The target, an archaeal cytidylate kinase: MIICLSGLPGSNTANISKLLALQLGIKYLSKEALLRKIAKLNKKTLQETEQEVASEEFVEKLRKLLLSEAKNDHVIIDWPLACWAMSEAELRVFLYSAPKQRAEKIIKKEKIPLSDAKRKIDEEEQKLRQNMLKLLGVNIYDVKNFDLAINVDKVGMEGAASVIIRYLKNVKMR

The starting binder, a nanobody: QVQLQESGGGLVQPGGSLRLSCAASGTGANLDNAGWYRQAPGKERELVASILLGVVPSYAESVEGRFTISRDNVKNTLYLQMNSLKPEDTAMYYCRDFLSNSWGQGTQVTVSS

Here is the predicted structure of the unmutated complex.
Amino acid sequence: MIICLSGLPGSNTANISKLLALQLGIKYLSKEALLRKIAKLNKKTLQETEQEVASEEFVEKLRKLLLSEAKNDHVIIDWPLACWAMSEAELRVFLYSAPKQRAEKIIKKEKIPLSDAKRKIDEEEQKLRQNMLKLLGVNIYDVKNFDLAINVDKVGMEGAASVIIRYLKNVKMR
Amino acid sequence: QVQLQESGGGLVQPGGSLRLSCAASGTGANLDNAGWYRQAPGKERELVASILLGVVPSYAESVEGRFTISRDNVKNTLYLQMNSLKPEDTAMYYCRDFLSNSWGQGTQVTVSS
């Protein structure tokens, strides 16, 4: 089983993914862990691997890796590209957080002023969207890609995990 | 400490059926998030079937439609109903509790004519 969580920068996707993995007793795979595994398999540095992320060849390598990781484990992944790439995932969730709330989380993490956090968010989002549109021709945040969307500002971290768990209990799996 | 005990293995002809049981005991054992693995000689252990949240089943492609995982919450027991058995299903079968990462000792299933 593959469960994918996505969200814009600062949406707390990693912490919600880790909480859900802990509650289910299943494996959490971060973006960084996946990039390191692909870099090792291809005998490349992490930096070289990150430069290739928006290629069709990389996406196919990512899909193969995720299918291999899910062969003998259930996995939760919190990477927007992976969530888009894995249409076969049993559940794909978009975690929505408003720009102000996302900026506040970045301020706490990086100890920078609010204006700098907002600018950083806008630049990272714009760069990611343009790279994906330019190289893959897709919007990885398109709502059509997700089975469930959750406003995490309304329900909090534990609430988001509870909603996902309740959804899983009611979904008929093969 | 969670303790798992598998049973129900044996020798069966191709096309036959077996039902495996995994009884859980000890503090924190509930098998709500658990699975069946198998290991054939010379091969890696593989996940065959699992249940999440007590009710969400998942199956390896090689056994889908032939195997059924279920759980008895009263007896705290995980089951694997294996139908239409093939020689390729011959392996040691293990129960695993995901929350505790505990494994049973295994039960042998042998499918041969």

Numbering runs sequentially along each chain, with no antibody scheme. All structures and binding effects here came from prediction, so they are plausible estimates rather than measurements.

The site combined helices and loops. Initially, the binder's CDR2 covered the target's Met1, Leu24, His74 and a helical surface around Ile165 and Lys169. CDR3 met the target's Leu24, Gly25, Asp73 and His74, while the framework hydrogen-bonded to its Asn72.

## Round 1

S50Y + F98L was strongly disfavored by the calculation. In the binder, Ser50 of CDR2 had hydrogen-bonded to target His74, and Phe98 of CDR3 had rested against Gly25 and His74. The variant could not be placed reliably, perhaps because tyrosine overfilled the serine's space.

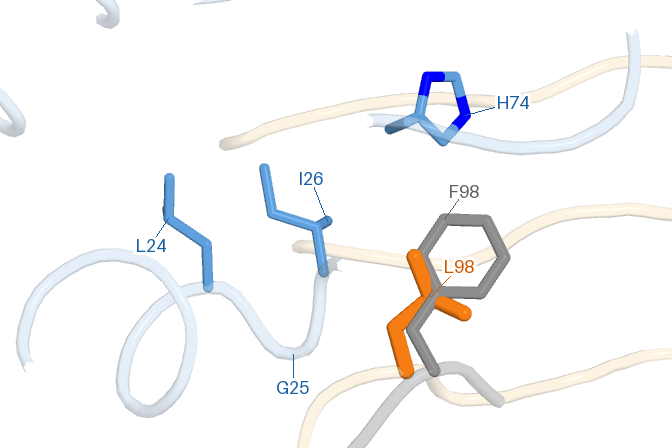
F98L near target Gly25 and His74, with the old side chain gray, the new one orange and target residues blue. Dashes in these pictures mark polar contacts in a single prediction; only those that persist from model to model count as bonds in the text.

## Round 2

L52W + L99R brought a large predicted loss. The binder's Leu52 (CDR2) had touched target Met1 and His74, and its Leu99 (CDR3) had touched Leu24. No dependable pose emerged; added bulk and charge may have suited these nonpolar contacts poorly.

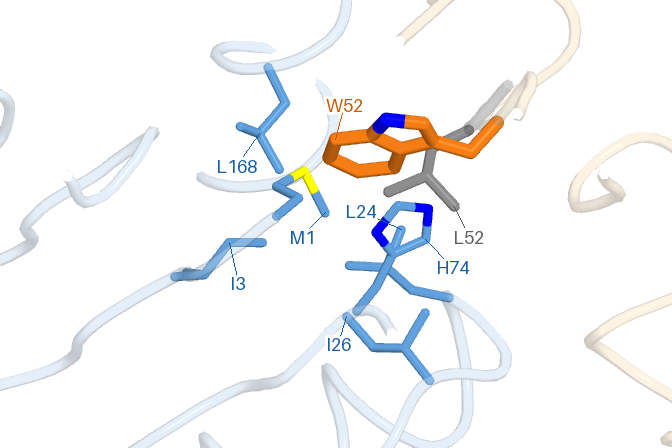
L52W among target Met1, Leu24, Ile26 and His74.

## Round 3

L53F + V55I + L99F was expected to be a much weaker binder. In CDR2, Leu53 had nestled among target Leu24, Ile165, Leu168 and Lys169, with Val55 against Lys169. All three replacements were hydrophobic but larger, yet the binding mode became uncertain, suggesting that shape mattered.

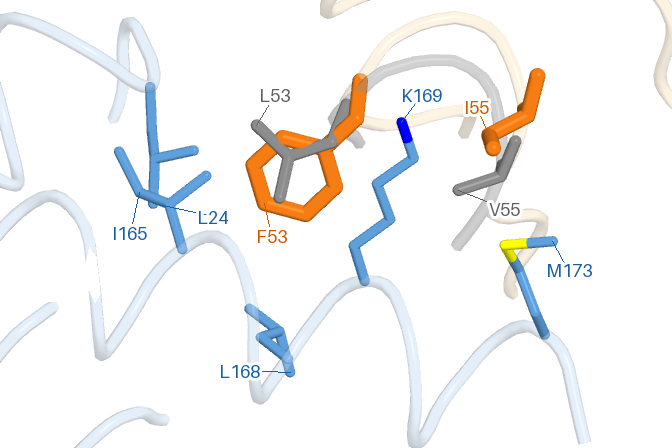
L53F + V55I beside target Leu24, Ile165, Leu168 and Lys169.

## Round 4

V55S + P57L + F98L gave a large predicted gain and became the parent sequence. Binder Ser55 only grazed target Lys169, Leu57 remained at the fringe near Met173, and Leu98 kept the Gly25 contact while releasing His74.

The framework exchanged its hydrogen bonds to target Asn72 for a new set: Tyr37 to Asp73, Glu44 to Asn72, and Leu47 to Lys71, backbone to backbone. This reseating may explain the gain, though no single edit could be credited. F98L's presence here made S50Y the likelier liability in round 1.

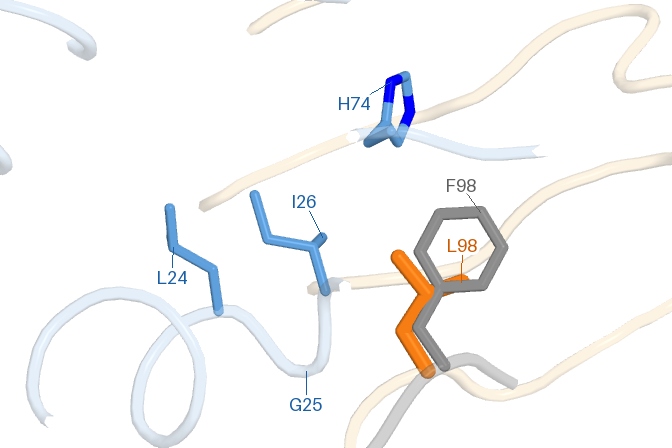
F98L beside target Leu24, Gly25, Ile26 and His74.

## Round 5

With L52P + L53Y + L99N, predicted affinity was far lower. Three binder leucines that had covered target Met1, Leu24, His74, Ile165 and Lys169 were replaced, and no credible pose remained. Proline may have strained CDR2, while the others brought polar groups to a greasy surface.

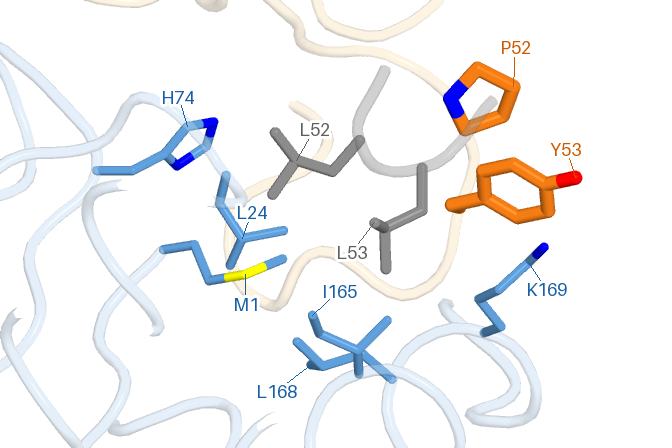
L53Y + L52P laid onto the earlier pose, near target Met1, Leu24, His74 and Ile165.

## Round 6

L57I + R96F + L99I left predicted affinity about level, and the parent sequence stayed. Binder Arg96 in CDR3 had formed a salt bridge with target Asp73. The nanobody now sat differently, with Phe96 skimming target Leu22 and Ile26, Ile57 near Glu158 and Ile99 near Lys18. The tie therefore said little about tolerance in the original pose.

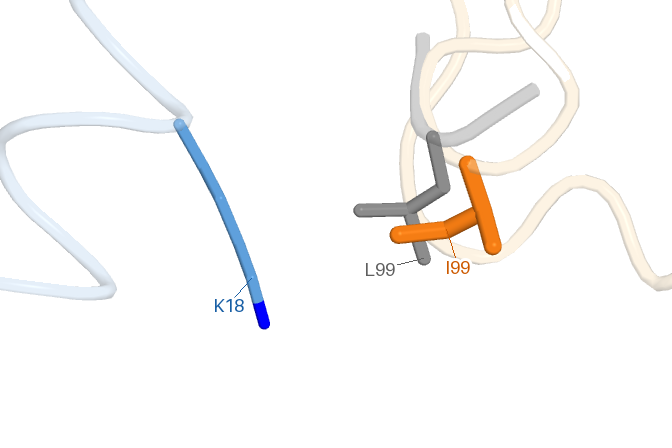
L99I near target Lys18, with the old binder laid onto the new pose.

## Round 7

R96S + L98I + L99Y was computed to be highly unfavorable. Serine could not preserve the salt bridge to target Asp73, and the other edits reshaped CDR3 where it had met Gly25 and Leu24. Without a trustworthy pose, the causes could not be separated.

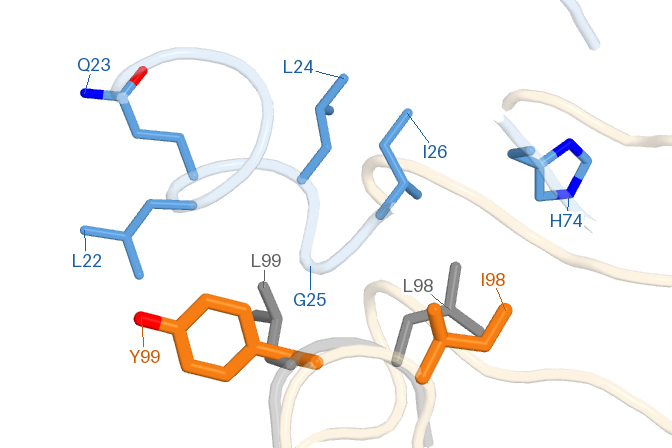
L99Y + L98I near target Leu24, Gly25 and His74.

## Round 8

V56I + S58Y + L99Q produced a predicted loss. In CDR2, Ile56 contacted target Leu168 and Lys169 instead of Met173, and Tyr58 lay against Met1, His74 and Glu90. Binder Gln99, however, found no lasting partner, and the hydrogen bonds from framework Tyr37 to Asp73 and Glu44 to Asn72 disappeared. These losses may have outweighed the added packing.

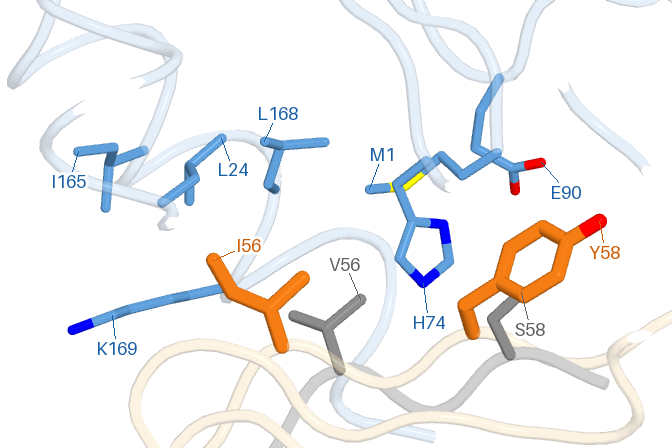
V56I + S58Y near target Met1, His74, Glu90, Leu168 and Lys169.

## Round 9

S58Y + N101D was favored by the calculation and became the parent sequence. Where binder Ser58 had only brushed target Met1 and His74, tyrosine lay against both and hydrogen-bonded to the Met1 backbone. CDR3 position 101 had no stable contact before or after. Tyr58 was thus the likelier contributor, though a charge effect from Asp101 remained possible, and round 8's loss probably came from its other edits.

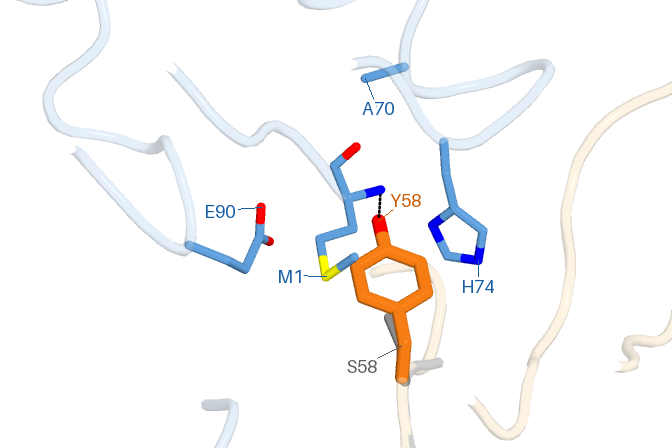
S58Y beside target Met1, His74 and Glu90.

## Round 10

Predicted affinity was lower for S55N + L98R. Binder Asn55 stayed marginal at target Lys169, while Arg98 kept Gly25, reached Ile26 and formed a salt bridge with Asp73. These extra contacts did not explain the loss, although partly burying a charge can be costly.

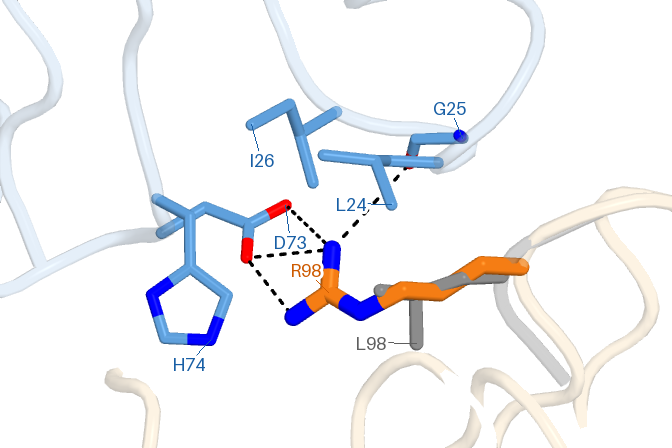
L98R beside target Gly25, Ile26 and Asp73.

## Round 11

The calculation strongly disfavored L53G + L98I. Binder Gly53, lacking a side chain, lost target Ile165 and Lys169 and only skimmed Gln23 and Leu24. Ile98 loosened on Gly25, and framework Tyr37 let go of Asp73. A new salt bridge from binder Glu44 to target Lys71 apparently could not compensate.

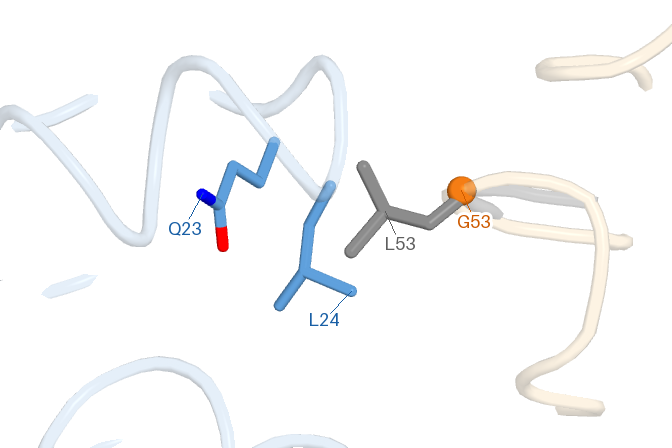
L53G near target Gln23 and Leu24, with the old binder laid onto the new pose.

## Round 12

L53F + L99I led to a steep predicted loss. Binder Phe53 retained the leucine's partners and added target Leu168, while Ile99 still met Leu24. The contacts offered no explanation; an aromatic ring or a beta-branched side chain may simply have fitted less comfortably.

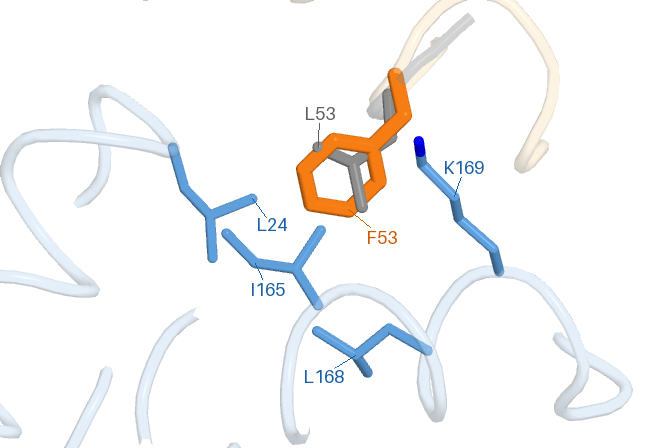
L53F among target Leu24, Ile165, Leu168 and Lys169.

## Round 13

L53M + V56L + Y58D was expected to bind far more weakly. Binder Leu53 and Val56 had lined the target surface around Lys169, and aspartate removed the Tyr58 ring from Met1 and His74. The pose was unresolved, leaving even the two conservative edits in doubt.

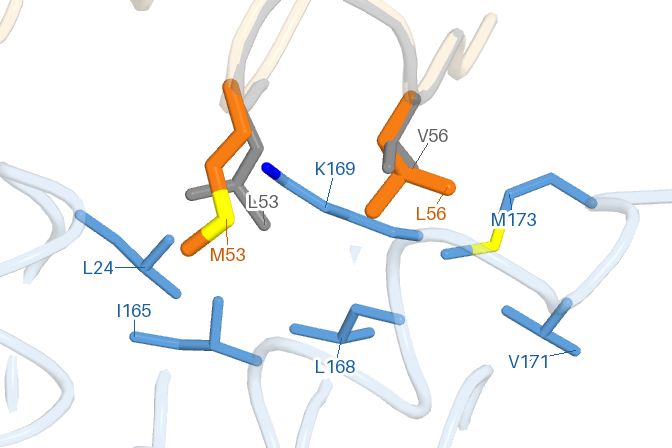
L53M + V56L laid onto the earlier pose, near target Leu24, Ile165, Lys169 and Met173.

## Round 14

For N33D + Y58K, predicted affinity dropped sharply and no reliable complex emerged. Binder Asn33 in CDR1 had only lightly touched target Gln23 and Leu24. Losing Tyr58's ring and hydrogen bond at Met1 seemed the greater cost, though a new charge near Leu24 could also have hurt.

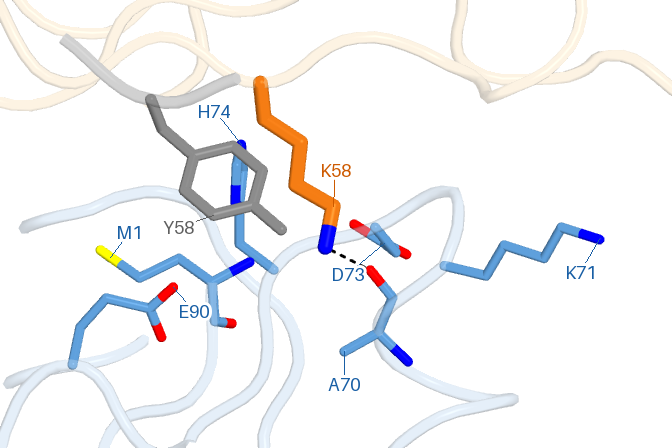
Y58K near target Met1, His74 and Glu90.

## Round 15

S55T + L57E + L98I was computed to be very unfavorable. Binder Thr55 and Glu57 still grazed target Lys169 and Met173, and Ile98 still met Gly25, so the contacts left the result unexplained. L98I had also featured in the large predicted losses of rounds 7 and 11, making beta-branching there suspect.

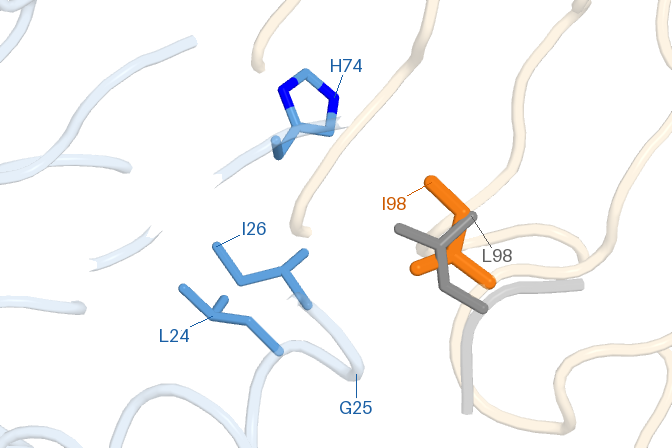
L98I beside target Leu24, Gly25 and His74.

## Round 16

L52K + L53H incurred a large predicted loss, with no convincing pose. The binder's two leucines had covered target Met1, His74, Leu24, Ile165 and Lys169. Charged or polar replacements would presumably give up water without restoring that packing.

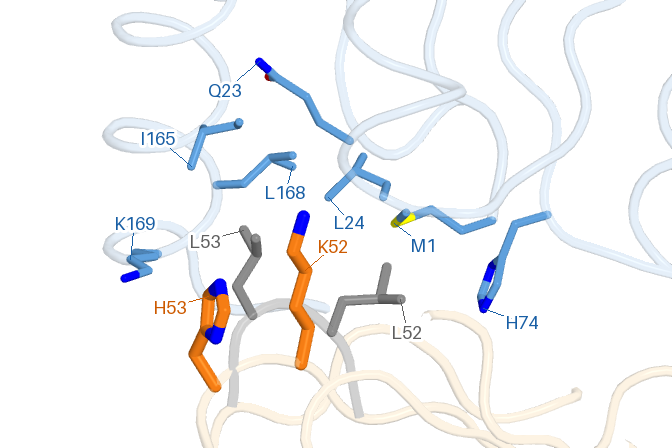
L52K + L53H laid onto the earlier pose, near target Met1, Leu24, His74 and Ile165.

## Round 17

Y58W + R96Q was heavily disfavored by the calculation. Binder Trp58 kept target Met1 and His74 and hydrogen-bonded to Glu90, but lost the bond to the Met1 backbone. Gln96 had no consistent contact, and framework Tyr37 and Leu47 also left Asp73. The loosened hold on Asp73 was a plausible cause, though neither edit was tested alone.

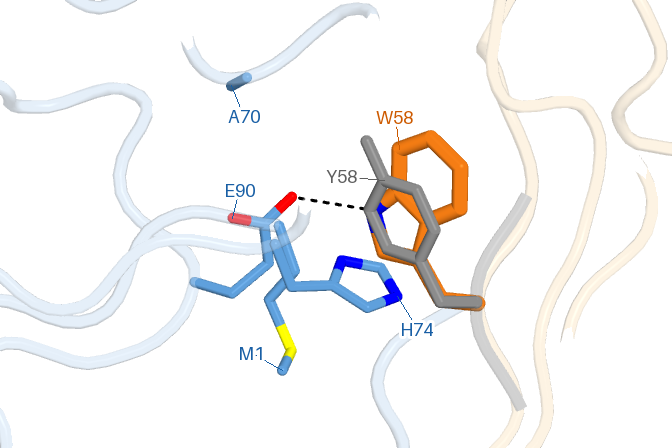
Y58W beside target Met1, His74 and Glu90.

## The resulting design and its site

The best design came from round 9 and carried V55S + P57L + S58Y + F98L + N101D. Its predicted affinity was far above the start's, with moderate confidence in the modelled interface.

Final sequence: QVQLQESGGGLVQPGGSLRLSCAASGTGANLDNAGWYRQAPGKERELVASILLGSVLYYAESVEGRFTISRDNVKNTLYLQMNSLKPEDTAMYYCRDLLSDSWGQGTQVTVSS

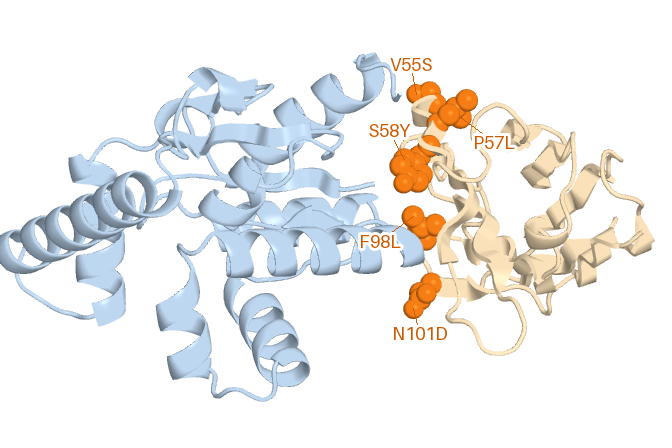
The final complex, with the target pale blue, the binder pale orange and side chains differing from the start as orange spheres.

Edits always came in groups, so preferences at single positions remained inferences. The predictions favored leucines on the binder at 52 against target Met1 and His74, at 53 among Leu24, Ile165 and Lys169, at 98 over Gly25, and at 99 against Leu24, with Val56 beside Lys169 and Met173. Every variant that replaced Leu52 or Leu53 suffered a large predicted loss.

Around the target's Lys71 to His74 stretch, the predictions favored precise polar partners: a small Ser50 bonding to His74, Arg96 and Tyr37 holding Asp73, Glu44 reaching Asn72, and the Leu47 backbone pairing with Lys71. Binder position 58 did best as tyrosine, offering both a ring and a hydrogen bond to target Met1.

They argued against bulk at binder position 50, charge at 58, isoleucine or arginine at 98, polar replacements for the leucines, and giving up the Asp73 salt bridge in this pose. Extra contacts alone did not ensure higher predicted affinity.